A protein surface rich in aromatic and aliphatic side chains poses a problem of fit: a binder must cover the nonpolar groups closely without leaving nearby polar groups short of hydrogen-bond partners. The site considered here, formed by helices and neighbouring loops, belongs to a Panacea domain-containing protein from Synergistales. The binder was a nanobody of 121 residues.

Target sequence: MASVLDVAKYILEKCGPLSAMKLQKLVYYSQAWSLVWDDEPLFDEEIEAWANGPVVRQLYEVHKGKFKVDSDMIDGRSDVLTKDQRETIDAVCEFYSKKNAKSSAT

Starting nanobody: QVQLQESGGGLVQAGGSLRLSCAASGRTDSILITGWFRQAPGTEREFVAAIMWSIGLTYYADSVKGRFTISIDKAKNTVYLQMNSLKPEDTAVYYCAALTEDPSLRFTKYWGQGTQVTVSS

Predicted starting complex, target first:
């Protein structure tokens, strides 16, 4: 089972540096998609509802006090992710990135 | 609680088209993702396509990419699967599923009862 840190590291390698809030959202969306797609979670850490959105504490502990997060800050291993898990995260990162750059439905 | 009802299945010739509907009722404001799955006799259920309600994020299985389109009409709480260029291999019972989140961000998955699609050669 991958950890949230493994997933976050992969996201940052794929998408480049992100704000802490955007990283937490992409982690959340990746987990939701994996549950739909494979009926399995990517990671076992709990997602909590905070005032500003979904947060995984174990990831928060890495980025607390920082606005931007890059892959070097994450003590995780992206190479433990399977091909299917990487495909799920890739789709989430790519689409979510496009949606933020242009707020129109296509 | 969310209830899902599929419709739009039927018999169609190879190369033809069908549009499936997944109508949601109940706590539909809690739905995060709706997906389509299919199962042919003697096989495991397989993923077809999914859409995220809030931002329109879509994803397709490789076997249907370019032929099927998933879309949503939020006013009707209905997700559609437009199936074009149908092949006999697309013959299956098609199910919709919805992943919901509660205020604590816990996920729950609900299934419809399925609709039969039969593609004749």

Every structure and every effect on binding was computed, and none was measured. Residues are numbered sequentially along each chain, with no antibody numbering scheme. Each mutant was made from, and compared with, the working design, meaning the best one up to that point.

## Threonine 58 to asparagine

Changing threonine 58 to asparagine, in the binder's CDR2 loop, left predicted binding about the same. Both small polar side chains only grazed target Phe95, so there was probably little to gain or lose. The change was not kept.

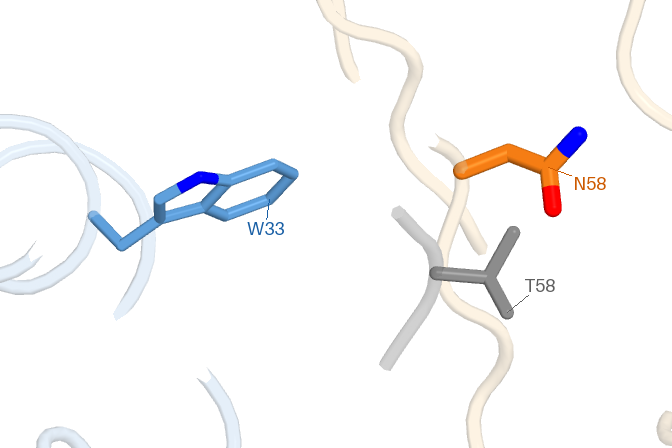
Threonine 58 to asparagine beside target Trp33, with the old side chain gray, the new one orange and the target blue. In every panel, a dashed line is a polar contact in that particular model; the discussion ignores those that don't recur across predictions.

## Glycine 56 to alanine

With glycine 56 changed to alanine in CDR2, the binder was expected to bind about as well as before. Glycine had brushed target Phe95, whereas the added methyl group found no lasting partner. Glycine stayed.

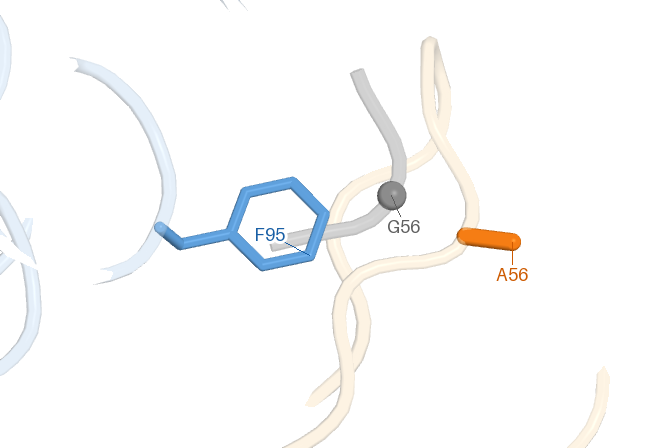
Glycine 56 to alanine, with target Phe95.

## Glycine 56 to tyrosine

With glycine 56 changed to tyrosine, the modelled grip was about the same. Even a large ring made no stable contact with target Phe95 or its neighbours, suggesting that side chains here pointed away from the interface. This change was also left behind.

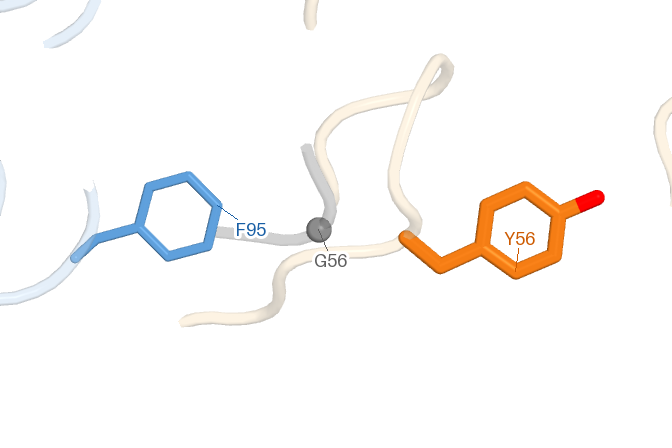
Glycine 56 to tyrosine, with target Phe95.

## Lysine 109 to glycine

When lysine 109 in CDR3 became glycine, predicted binding went down. The lysine had formed a salt bridge with target Asp39, hydrogen-bonded to the backbone of Leu35 and Val36, and rested against Val36. Glycine has no side chain to do these jobs, a likely cause of the loss, although the mutant could not be placed reliably on the target. Lysine was retained.

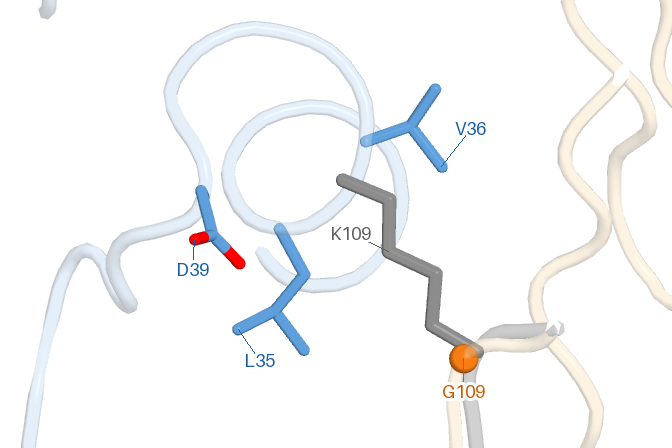
Lysine 109 to glycine, with target Leu35, Val36 and Asp39.

## Isoleucine 33 to alanine

The isoleucine 33 to alanine mutant, altered in CDR1, was predicted to bind about equally well. Isoleucine had lain against target Ala32, Trp33 and Val36. Alanine scarcely reached Val36, and binder Phe37 lost its contact with that residue too. The contacts did not explain why this cost so little, and the working design stood.

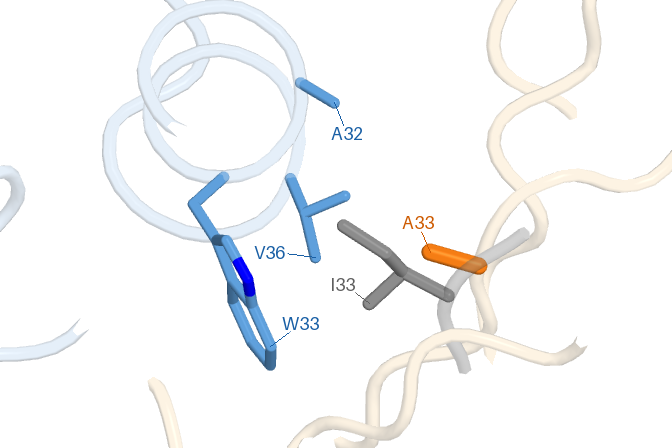
Isoleucine 33 to alanine, with target Ala32, Trp33 and Val36.

## Phenylalanine 107 to isoleucine

The prediction for phenylalanine 107 to isoleucine, in CDR3, was a loss of binding. The ring had spanned target Tyr28, Gln31, Ala32 and Leu35, while isoleucine reached only Leu35. Binder Lys109 also lost its hydrogen bond to the target's Val36 backbone. New contacts from binder Phe37 and Tyr59 apparently could not make up for a broad, flat ring against the helix, and phenylalanine stayed.

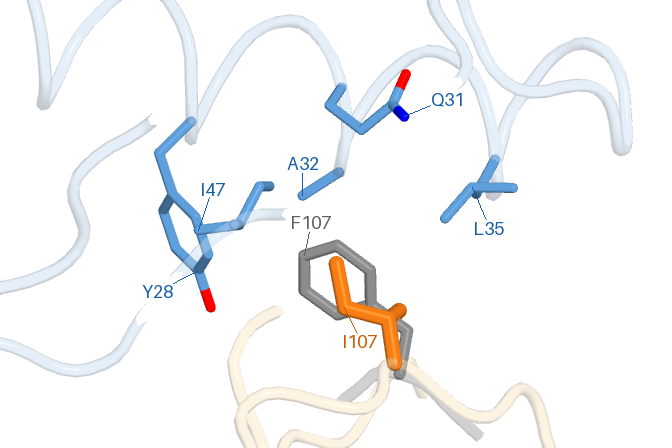
Phenylalanine 107 to isoleucine, with target Tyr28, Gln31, Ala32, Leu35 and Ile47.

## Phenylalanine 107 to serine

With phenylalanine 107 changed to serine, the binder was expected to bind worse. Serine held no lasting contact. In addition, binder Glu101 lost its hydrogen bond to target Tyr28, and binder Leu105 came away from target Ala49 and Pro54. The ring, which was retained, may therefore have positioned the surrounding loop as well as covering the helix.

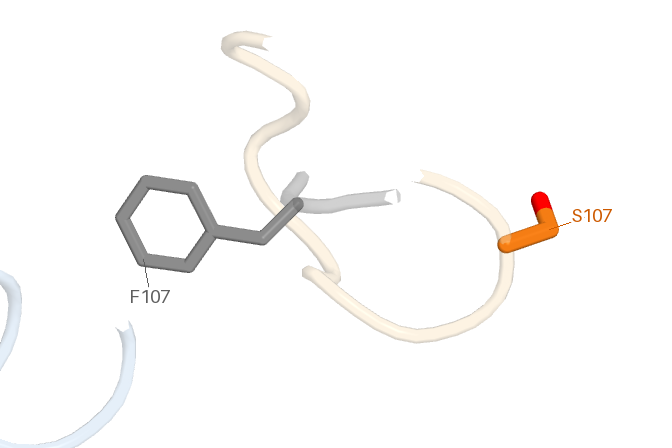
Phenylalanine 107 to serine, with the old binder overlaid on the new pose and no target residue near enough to draw.

## Isoleucine 55 to methionine and tyrosine 59 to glutamine

With two CDR2 changes, isoleucine 55 to methionine and tyrosine 59 to glutamine, the computed grip was about the same. Position 55 kept target Phe95 and gained Tyr29, but gave up Tyr96 and Lys99, including a backbone hydrogen bond to the latter. Glutamine still lay against target Trp33 and Trp37 but missed Ala91. Gains and losses may have cancelled, and neither change was kept.

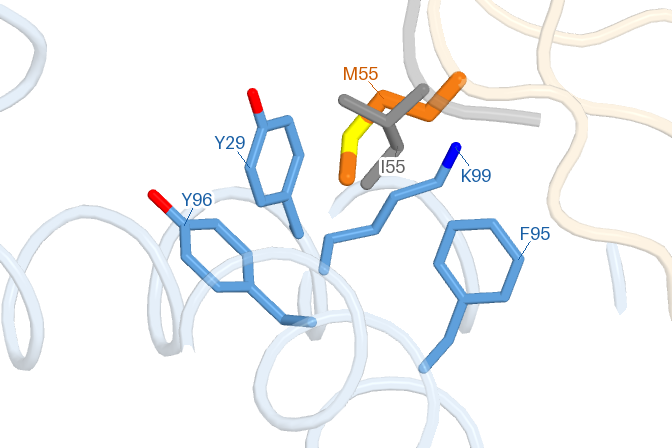
Isoleucine 55 to methionine, with target Tyr29, Phe95, Tyr96 and Lys99.

## Leucine 57 to methionine and tyrosine 59 to isoleucine

On changing leucine 57 to methionine and tyrosine 59 to isoleucine, predicted binding went up. Leucine had touched target Trp33 and Phe95, and the longer, flexible methionine also reached Ala91 and Val92. Isoleucine kept target Trp33 and Trp37 but not Ala91. Elsewhere, binder Ile55 gained target Tyr29, while binder Lys109 lost its hydrogen bond to the target's Val36 backbone.

Fuller nonpolar packing by CDR2 was a plausible cause, though neither change was tested alone. Both entered the working design.

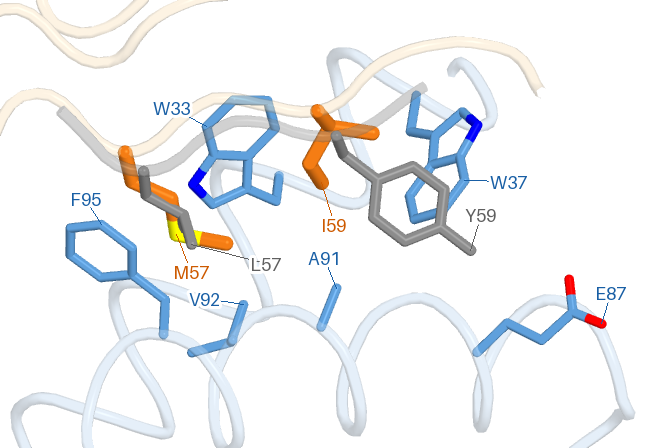
Leucine 57 to methionine and tyrosine 59 to isoleucine, with target Trp33, Trp37, Glu87, Ala91, Val92 and Phe95.

## Methionine 57 to valine

The methionine 57 to valine mutant was predicted to bind worse. Valine touched only target Phe95, leaving Trp33, Ala91 and Val92, probably because it was too short to span them. Binder Lys109 regained its hydrogen bond to target Val36, but this did not offset the loss. Methionine stayed.

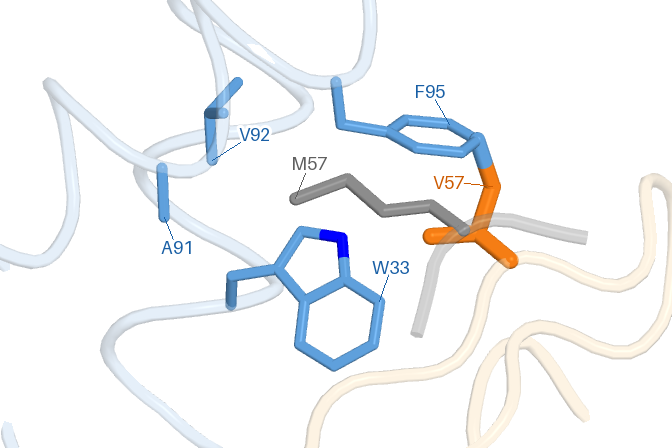
Methionine 57 to valine, with target Trp33, Ala91, Val92 and Phe95.

## Alanine 50 to serine

The computed result for alanine 50 to serine, in CDR2, was a loss. Both residues sat against target Trp33, but in the mutant, binder Met57 no longer reached target Val92. A hydroxyl group is costly to bury without a partner and may have disturbed the nearby packing. Alanine was retained.

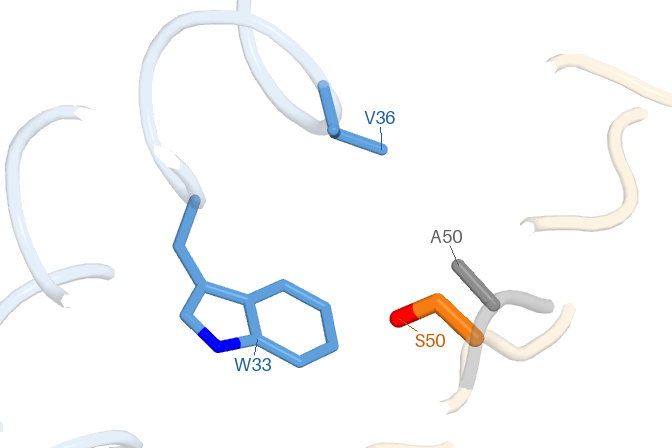
Alanine 50 to serine, with target Trp33 and Val36.

## Threonine 34 to serine and methionine 57 to phenylalanine

With threonine 34 changed to serine and methionine 57 to phenylalanine, weaker binding was expected. Position 34, in CDR1, had no stable target contact in either form. The new ring kept target Trp33, Ala91 and Phe95 but missed Val92. Binder Ile55 traded target Tyr29 for Lys99, and binder Phe37 and Leu99 lost target Val36 and Leu35, respectively. A rigid ring may have fitted less well, but an indirect effect of serine could not be excluded. Both changes were dropped.

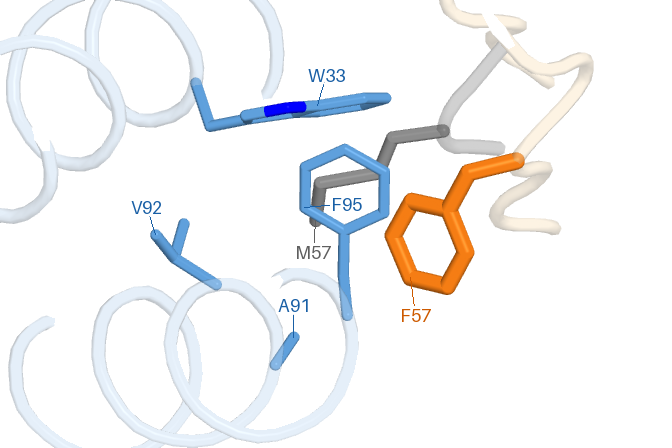
Methionine 57 to phenylalanine, with target Trp33, Ala91, Val92 and Phe95.

## Leucine 99 to valine

With leucine 99 changed to valine in CDR3, the modelled grip weakened. Leucine had covered target Ala32, Leu35 and Val36, whereas valine, one carbon shorter, reached only Val36. Binder Phe107 picked up target Gln31, but the lost reach seemed to matter more. Leucine stayed.

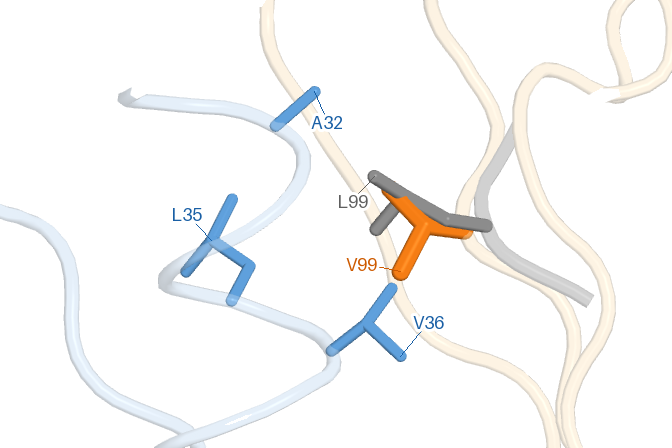
Leucine 99 to valine, with target Ala32, Leu35 and Val36.

## Threonine 108 to tyrosine

When threonine 108 in CDR3 became tyrosine, predicted binding rose. Neither residue touched the target consistently, so the contacts offered no explanation. Tyrosine might have steadied the loop between binder Phe107 and Lys109, but that was conjecture. The change joined the working design.

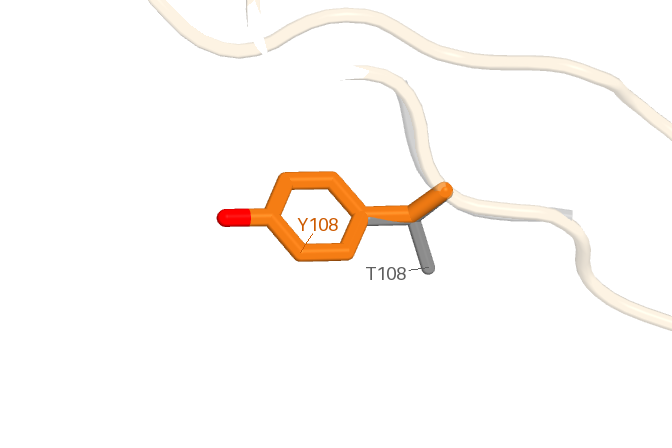
Threonine 108 to tyrosine, with no target residue close enough to show.

## Leucine 105 to alanine

The leucine 105 to alanine mutant was predicted to bind far worse. This CDR3 leucine had nestled among the target's loop residues Ile47, Glu48, Ala49 and Pro54, and alanine kept only Ile47. The size of the loss suggested that a substantial side chain here anchored the binder to this patch. Leucine was retained.

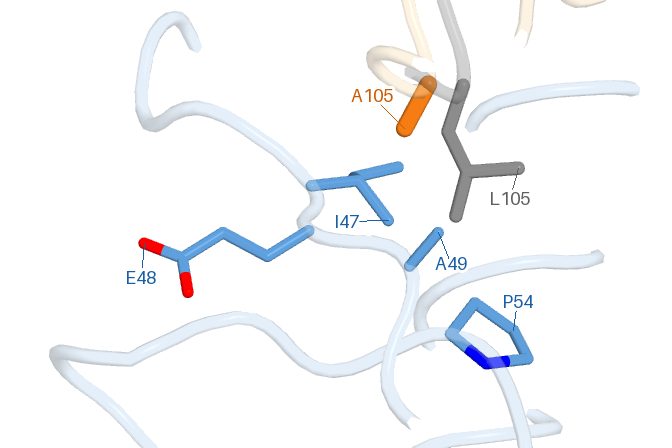
Leucine 105 to alanine, with target Ile47, Glu48, Ala49 and Pro54.

## Isoleucine 55 to aspartate

The prediction for isoleucine 55 to aspartate was a large gain. In the working design, isoleucine had touched target Tyr29 and Phe95. Aspartate left Tyr29, kept Phe95, and both contacted and hydrogen-bonded to Tyr96. A carboxylate is a good acceptor for a tyrosine hydroxyl, so it may have supplied a polar match that neither isoleucine nor methionine could. The change was carried forward.

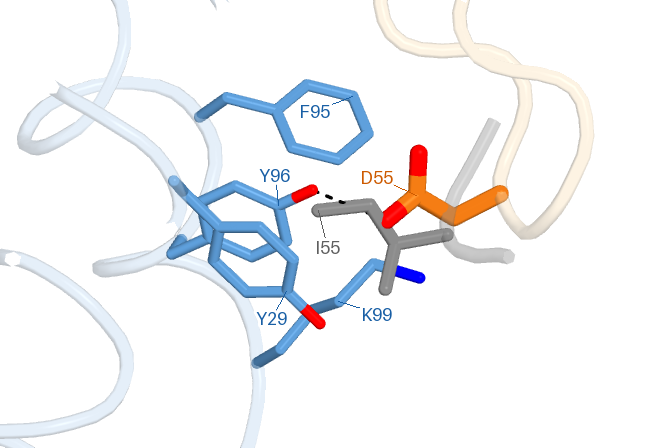
Isoleucine 55 to aspartate, with target Tyr29, Phe95, Tyr96 and Lys99.

## Proline 103 to glycine

With proline 103 changed to glycine in CDR3, the binder was expected to bind less well. Both residues only skimmed target Ala49, so the contacts did not account for the loss. Proline restricts the backbone and glycine frees it, which may have made the loop harder to hold in shape. Proline stayed.

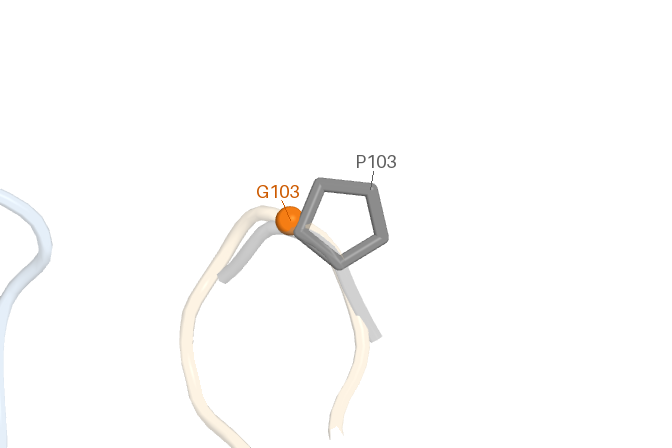
Proline 103 to glycine, with no target residue near enough to appear.

## Serine 104 to asparagine and leucine 105 to arginine

With serine 104 changed to asparagine and leucine 105 to arginine, the computed grip was about the same. Position 104 grazed target Ile47 either way. Arginine kept leucine's contacts with target Ile47, Glu48, Ala49 and Pro54, probably through its long aliphatic stem, and added a hydrogen bond to Tyr28. Binder Glu101 also settled against target Tyr28, while binder Ile59 lost a contact it had by then made with target Ala91. The pair was not kept.

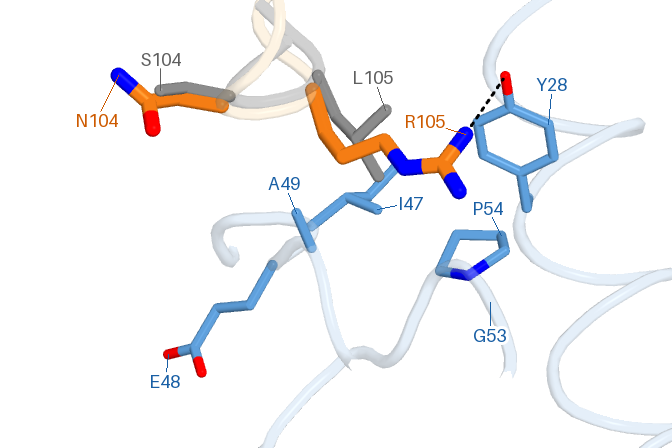
Serine 104 to asparagine and leucine 105 to arginine, with target Tyr28, Ile47, Glu48, Ala49, Gly53 and Pro54.

## The final design

The best design carried isoleucine 55 to aspartate, leucine 57 to methionine, tyrosine 59 to isoleucine and threonine 108 to tyrosine. It was predicted to bind far better than the starting nanobody, and its interface was modelled with confidence.

Final sequence: QVQLQESGGGLVQAGGSLRLSCAASGRTDSILITGWFRQAPGTEREFVAAIMWSDGMTIYADSVKGRFTISIDKAKNTVYLQMNSLKPEDTAVYYCAALTEDPSLRFYKYWGQGTQVTVSS

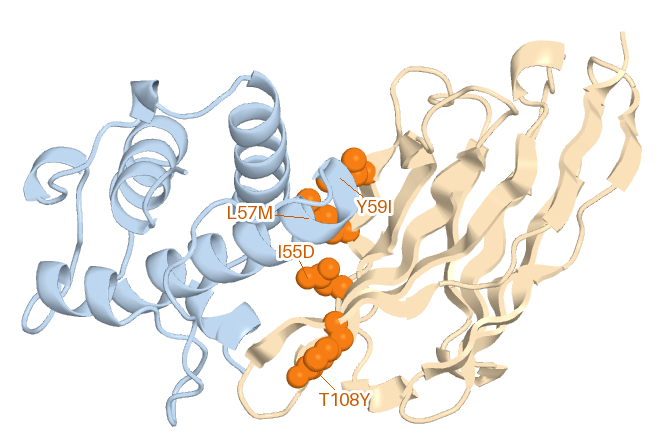
The whole final complex, with the target pale blue, the binder pale orange and the side chains that differ from the start as orange spheres.

## What this target wants from a binder

The predictions favored nonpolar side chains with enough reach to cover the target's helices, supported by well-placed polar groups. In CDR2, that meant an aspartate at 55 to hydrogen-bond with target Tyr96, a flexible methionine at 57 extending to target Val92, and a small nonpolar alanine at 50 against target Trp33. Isoleucine at 59 lay on the target's Trp33 and Trp37, though its own contribution was never isolated.

In CDR3, the predictions favored leucine at 99 and phenylalanine at 107 against the helix, a long side chain at 105 for the loop patch around target Ile47, and lysine at 109 opposite target Asp39. They also preferred proline at 103 and tyrosine at 108, despite little or no direct contact.

The changes to avoid, by these predictions, were smaller side chains at binder positions 57, 99, 105, 107 and 109, serine at 50 and glycine at 103. The substitutions tried at 33, 56 and 58 made little predicted difference.